Student: The target is the GSKIP domain-containing protein from Rhodotorula: MPSTFAAGELEQALSEIPWGIRTHQLLPDDPSTPSAARAEIALLDDDESAVSVACAESGWAIVGSRGRCMKPGRSFDTLDDLLLAISPAFETARINKLMEKLAGVAQERGERAHDLHDEGPEAAHAP

The starting minibinder is: SSLEELFEIIKELLSELIEEIRRVQGPGPDFDLEELRRISDPHELFKFILRLFDQIDPEILRDETVQELVEKLRDVLRDFREALKRR

All structures and outcomes here are computed predictions, and nothing has been measured.

What happens with tyrosine in place of the binder's His43 and isoleucine in place of Leu61?

Tutor: Predicted affinity is lower. In the starting design, His43 on helix 3 hydrogen-bonds to target Asp81 and rests against target Leu84, while Leu61 on helix 4 meets target Val105. The variant cannot be placed reliably, so its new contacts are unknown.

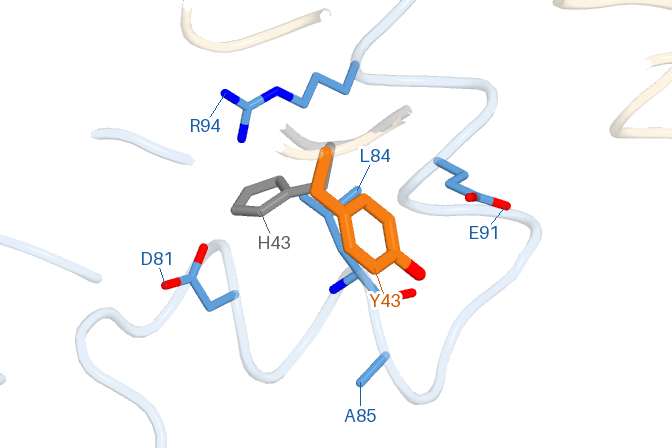
Tyrosine (orange) in place of His43 (gray), overlaid on the earlier pose, with target Asp81 and Leu84 in blue. Throughout, dashed lines are the polar contacts of just the one model drawn; the text follows the consensus of the predictions, so the two can differ.

Student: And phenylalanine in place of His43, with tyrosine in place of Gln67?

Tutor: Predicted affinity is much lower. Phenylalanine cannot make histidine's hydrogen bond, and Gln67 on helix 5 originally bonds to the backbone of target Ala106. Losing these polar links may matter, but no dependable pose confirms it.

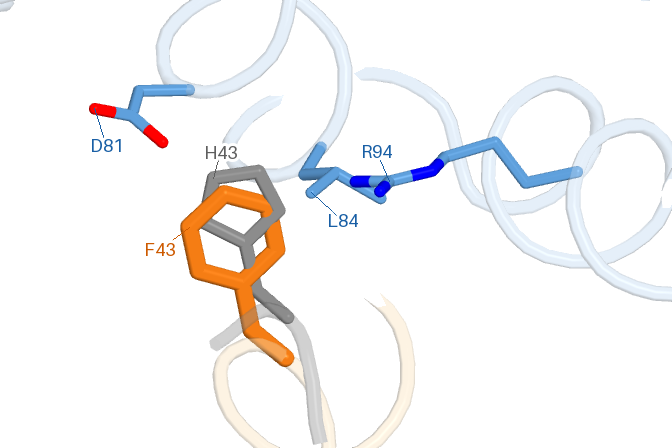
Phenylalanine in place of His43, with target Asp81, Leu84 and Arg94.

Student: What about isoleucine in place of Phe53 and tryptophan in place of Arg87?

Tutor: That pair lowers predicted affinity and leaves the pose uncertain. Phe53 on helix 3 covers target Leu102 and Val105, which a smaller, beta-branched side chain may fit less well. Tryptophan also lacks the charge that pairs Arg87, at the binder's tail, with target Glu91.

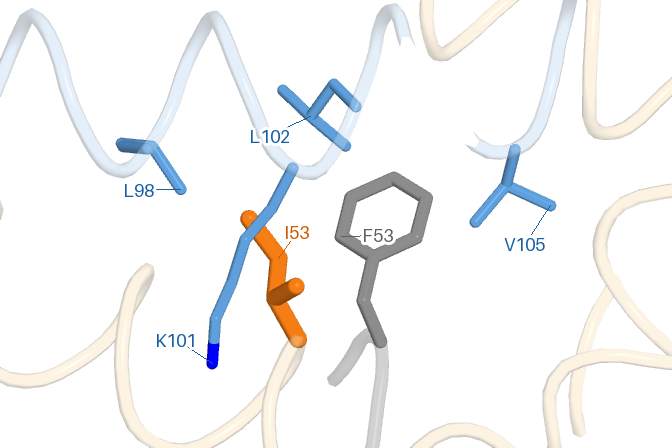
Isoleucine in place of Phe53, with target Leu102 and Val105.

Student: Suppose there is glutamine in place of Phe53 and glutamate in place of the binder's Leu84?

Tutor: Affinity is predicted to be far lower. Glutamine brings a polar group to a hydrophobic patch, and the binder's Leu84 lies against target Glu91, which could repel a glutamate. Both reasons are inferences, as the binder finds no clear placement.

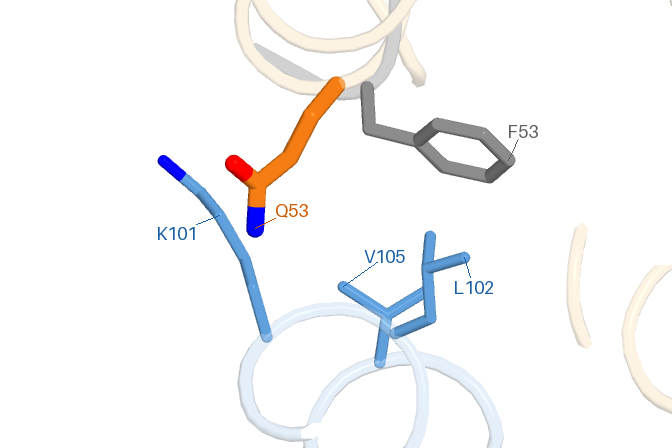
Glutamine in place of Phe53, overlaid on the earlier pose, with target Lys101, Leu102 and Val105.

Student: How about asparagine in place of His43, leucine in place of Asp54 and tyrosine in place of Glu71?

Tutor: This variant has lower predicted affinity and no trustworthy pose. Leucine cannot keep Asp54's salt bridge to target Lys101, and asparagine may not reach target Asp81. Glu71 has no stable target contact to lose.

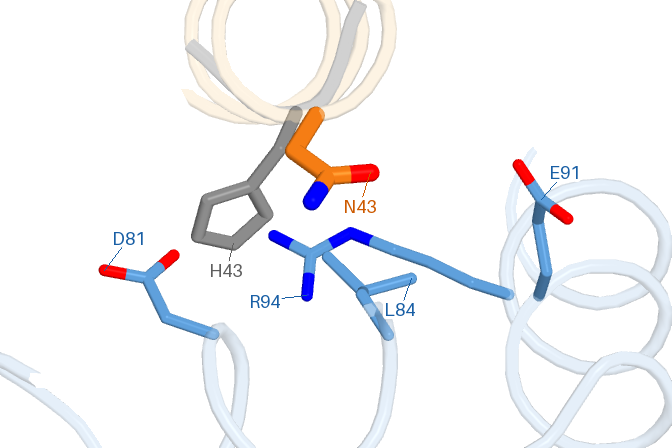
Asparagine in place of His43, with target Asp81 and Leu84.

Student: Take isoleucine in place of Phe53, lysine in place of Leu77, histidine in place of Arg78 and methionine in place of Arg87.

Tutor: Predicted affinity is much lower. On helix 5, Leu77 sits against target Leu98 and Met99, and Arg78 also leans on that methionine. Burying lysine there is probably costly, and the salt bridge to target Glu91 is forfeited too. The new arrangement is unresolved, and no single edit can be blamed.

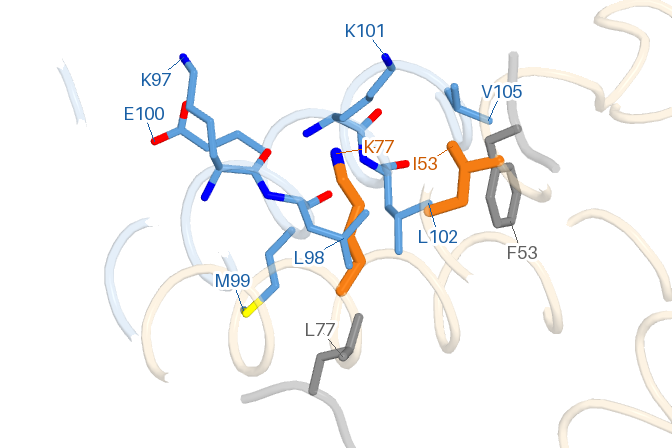
Lysine in place of Leu77 and isoleucine in place of Phe53, overlaid on the earlier pose, with target Leu98, Met99 and Leu102.

Student: What of leucine in place of Glu71 and tyrosine in place of Leu77?

Tutor: The prediction is lower affinity. Tyrosine may be too bulky or polar for the space beside target Leu98 and Met99, though the pose is too doubtful to show that.

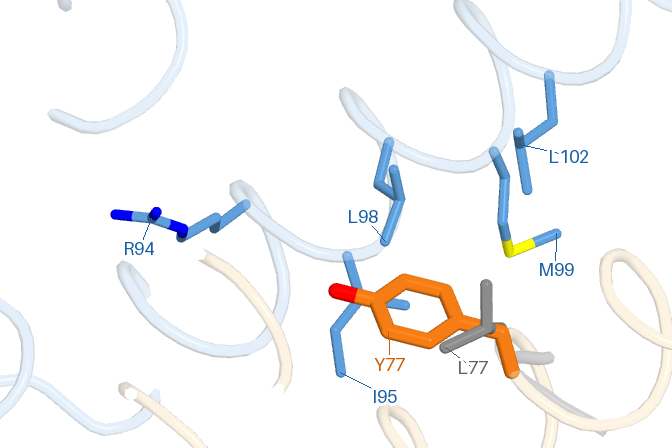
Tyrosine in place of Leu77, overlaid on the earlier pose, with target Leu98 and Met99.

Student: And proline in place of Asp54, asparagine in place of Leu61, glutamine in place of Arg78 and valine in place of Lys85?

Tutor: Together they lower predicted affinity, with no settled pose. Proline removes the charge facing target Lys101 and may distort helix 3. The contacts with target Val105 and Met99 could also suffer, whereas Lys85 only grazes target Thr92.

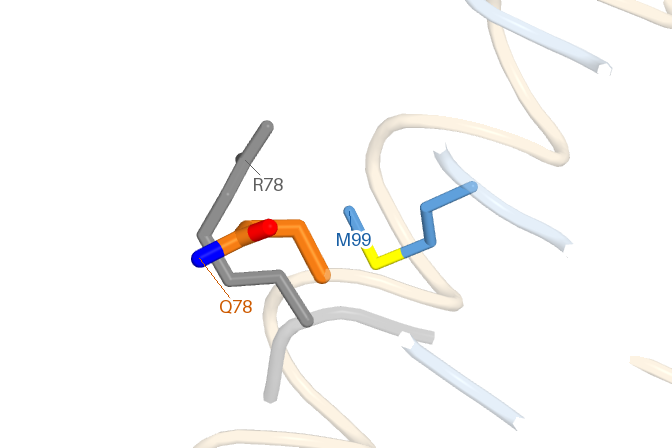
Glutamine in place of Arg78, with target Met99.

Student: What follows from threonine in place of Asp54, valine in place of the binder's Leu84, glycine in place of Lys85 and histidine in place of Arg87?

Tutor: Far lower predicted affinity. Target Lys101 and Glu91 lose their charged partners, and glycine and valine may loosen the end of helix 5. There is no reliable complex to check this against.

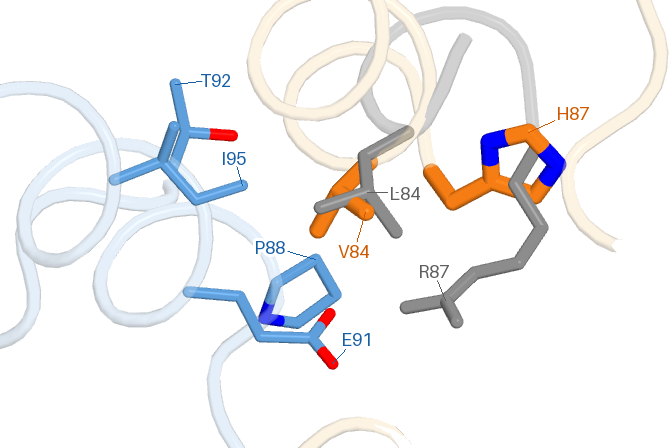
Valine in place of Leu84 and histidine in place of Arg87, overlaid on the earlier pose, with target Glu91 and Thr92.

Student: How does glutamine in place of Arg74 fare, with tyrosine in place of Arg81?

Tutor: Predicted affinity is about the same. On helix 5, Gln74 keeps target Leu102 but loses Ala103. Tyr81 keeps target Ile95 but gives up Thr92 and the hydrogen bond to Asn96. The binder's Leu77 also leaves target Leu98 and Met99, while its Lys47 gains target Arg94. The contacts do not explain why these losses cost so little. The starting sequence remains the working design.

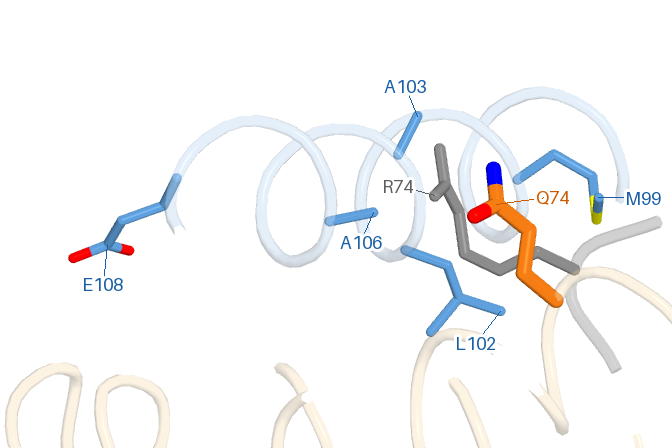
Glutamine in place of Arg74, with target Leu102 and Ala103.

Student: What about isoleucine in place of Leu50 and threonine in place of Leu61?

Tutor: Predicted affinity is higher, and both edits enter the working design. Leu50 on helix 3 presses on target Leu98, whereas Ile50 only brushes target Arg94, Leu98 and Lys101. Thr61 retains target Val105. Elsewhere, the binder's Gln67 gains a hydrogen bond to that valine's backbone, and its Val70 meets target Leu102, so the benefit may come from neighbours settling differently.

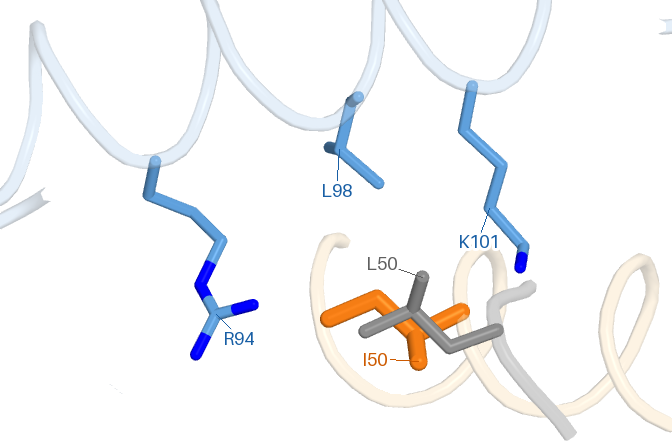
Isoleucine in place of Leu50, with target Arg94, Leu98 and Lys101.

Student: And aspartate in place of Leu73, with phenylalanine in place of Arg78?

Tutor: Predicted affinity is much lower than for the working design. Leu73 on helix 5 lies against target Leu102, where a buried carboxylate is probably unfavourable. Phenylalanine may also disturb the contact with target Met99, but the variant's placement is unclear.

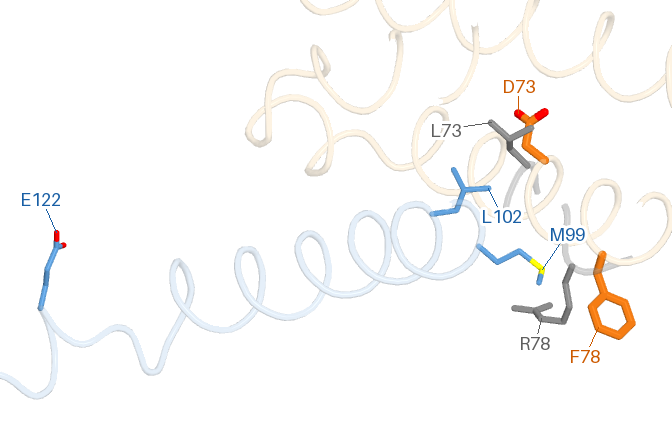
Phenylalanine in place of Arg78 and aspartate in place of Leu73, with target Met99 and Leu102.

Student: Suppose there is tyrosine in place of Leu77 and asparagine in place of Arg81?

Tutor: Predicted affinity comes out lower, without a credible pose. Tyrosine may again crowd target Leu98 and Met99, and asparagine is probably too short to copy arginine's reach across target Thr92, Ile95 and Asn96.

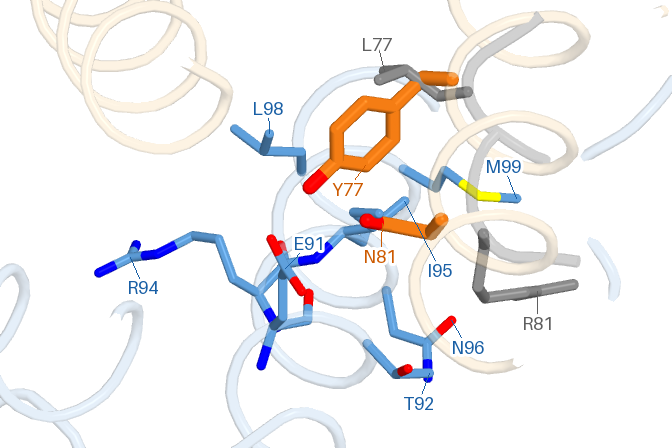
Tyrosine in place of Leu77 and asparagine in place of Arg81, overlaid on the earlier pose, with target Ile95, Asn96, Leu98 and Met99.

Student: What of glutamine in place of His43, proline in place of Glu64 and valine in place of Leu77?

Tutor: Predicted affinity is much higher, so this becomes the working design. Gln43 keeps histidine's contact with target Leu84, and Val77 still meets target Leu98 and Met99, suggesting that a compact hydrophobic residue suffices. Position 64 has no lasting target contact before or after, though proline may suit the start of helix 5. The binder's Lys47 trades a salt bridge with target Asp81 for contact with the like-charged target Arg94, and Arg81 loses target Thr92. These contacts do not account for so large a gain.

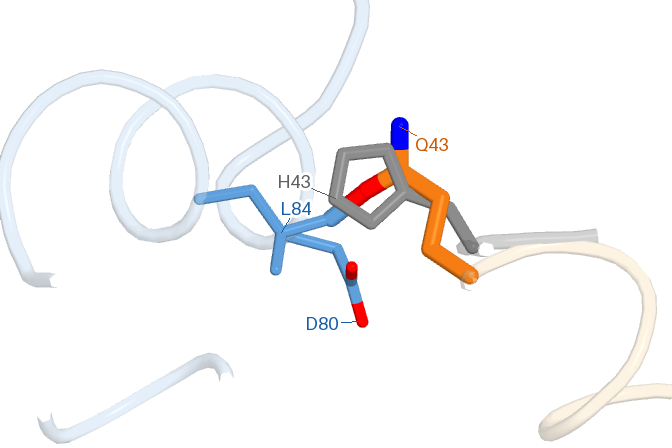
Glutamine in place of His43, with the old binder overlaid on the new pose, and target Asp80 and Leu84.

Student: How about glutamine in place of Phe46, serine in place of Gln67 and leucine in place of Arg87?

Tutor: That gives far lower predicted affinity and an undetermined pose. Phe46 on helix 3 nestles among target Arg94, Ile95 and Leu98, probably a poor home for an amide. Serine may fall short of target Val105's backbone, and leucine cannot form a salt bridge with target Glu91.

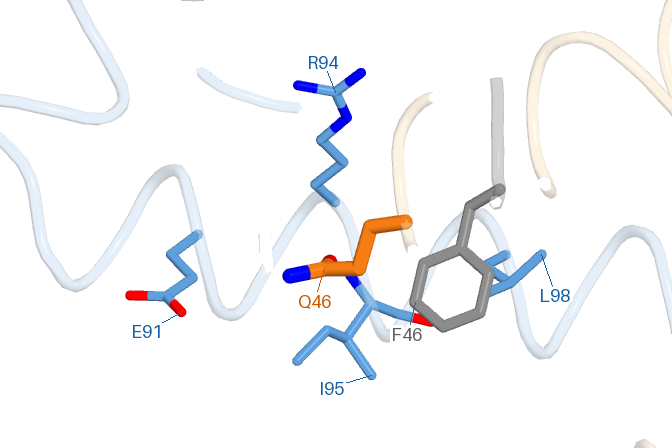
Glutamine in place of Phe46, with target Arg94, Ile95 and Leu98.

Student: Take leucine in place of Ile49, leucine in place of Phe53, alanine in place of Val70 and tyrosine in place of Arg74.

Tutor: Affinity is predicted to be higher, and all four join the working design. Leu49 keeps target Leu98. Leu53 holds target Lys101 and Leu102 but releases Val105, while Ala70 holds target Val105 but releases Leu102. Tyr74 adds target Met99 to Leu102 and Ala103, so its ring may compensate for the smaller neighbours. The binder's Glu71 gains a salt bridge to target Arg109, and Ile50 settles against target Arg94 and Lys101, although Gln67 loses its bond to target Val105. No edit can be credited alone.

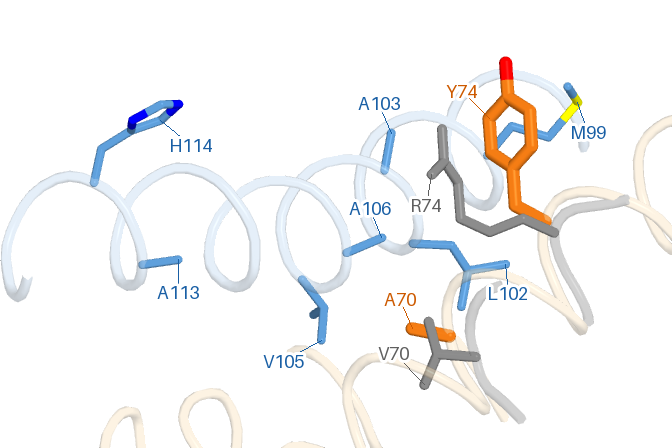
Tyrosine in place of Arg74 and alanine in place of Val70, with target Met99, Leu102, Ala103 and Val105.

Student: And proline in place of Glu44, tryptophan in place of Lys47, threonine in place of Gln67 and isoleucine in place of Arg81?

Tutor: Predicted affinity is much lower. Trp47 still touches target Asp80 and Arg94 but loses the salt bridge to that aspartate. Thr67 shifts to target Ala106, giving up a hydrogen bond to target Arg109's backbone. Ile81 keeps target Ile95 and Met99 without bonding to Asn96, and Pro44 makes no steady contact. The lost polar links and thinner packing along helix 5 plausibly outweigh new hydrogen bonds from the binder's Gln43.

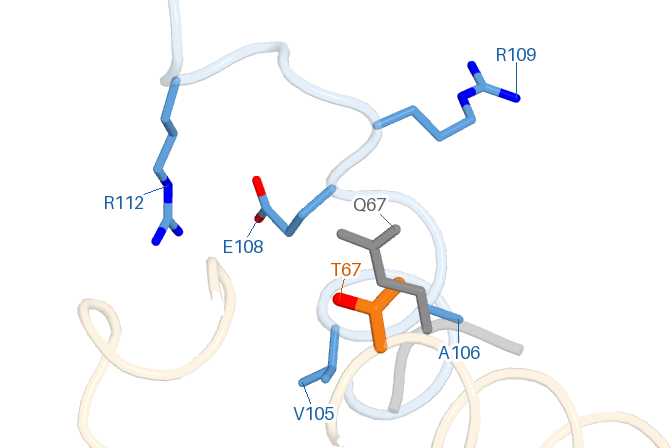
Threonine in place of Gln67, with target Val105, Ala106 and Arg109.

Student: What about asparagine in place of Glu44 and valine in place of Phe46?

Tutor: Predicted affinity is essentially unchanged, and the working design stays. Asn44 removes a negative charge near target Asp81 without forming a contact, and the binder's Leu84 loses target Glu91. Val46 still reaches target Arg94, Ile95 and Leu98, suggesting that this position can do without a ring.

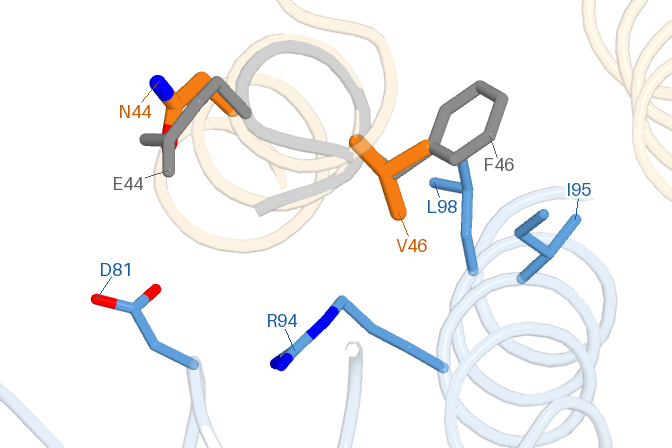
Valine in place of Phe46 and asparagine in place of Glu44, with target Asp81, Arg94, Ile95 and Leu98.

Student: And glutamate in place of Arg37, aspartate in place of Glu44 and asparagine in place of Gln67?

Tutor: Predicted affinity stays roughly level, so none is kept. Position 37 on helix 2 has no steady target contact either way, and Asp44 no longer sits close to target Asp81. Asn67 touches target Ala106 and Arg109 without glutamine's hydrogen bond, so that bond may be dispensable.

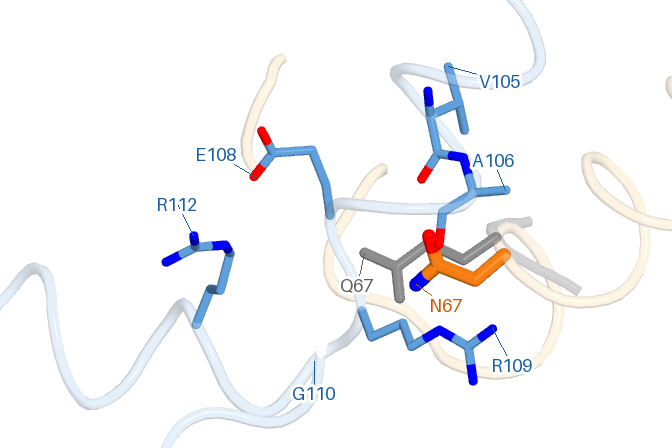
Asparagine in place of Gln67, with target Ala106 and Arg109.

Student: Which design is best overall?

Tutor: The working design, whose predicted affinity is much higher than at the start: SSLEELFEIIKELLSELIEEIRRVQGPGPDFDLEELRRISDPQELFKFLIRLLDQIDPEITRDPTVQELAEKLYDVVRDFREALKRR

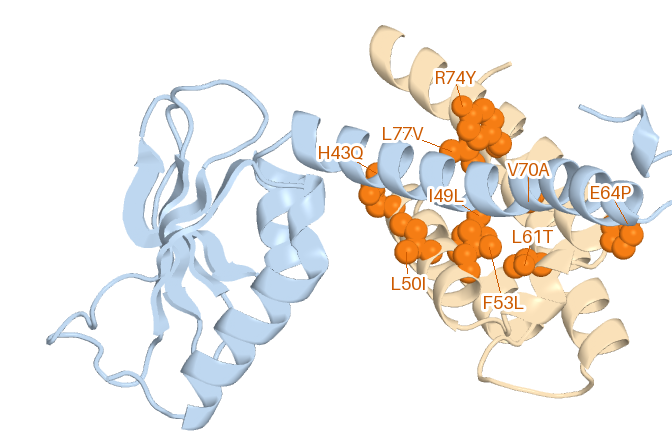
The final complex, with the target pale blue, the binder pale orange and side chains that differ from the start as orange spheres.

Student: What does this target want from a binder?

Tutor: The predictions favor hydrophobic cover from helices 3 and 5 over target Ile95, Leu98, Met99, Leu102 and Val105. The binder supplies it with Phe46, Leu49, Ile50, Leu53, Ala70, Leu73, Tyr74, Val77 and Phe80. Modest size often suffices, and valine is tolerated at 46.

Around that strip they favor complementary charges: the binder's Lys47, Asp54, Glu71 and Arg87 pair with target Asp80, Lys101, Arg109 and Glu91, respectively. The binder's Gln43, Thr61, Gln67 and Arg81 add hydrogen bonds.

They disfavor charges at binder positions 73 and 77, glutamine at 46 or 53, tyrosine at 77, phenylalanine or tyrosine at 43, and removing the salt bridges at 47, 54 or 87. Every variant combines edits, so each of these preferences is an inference.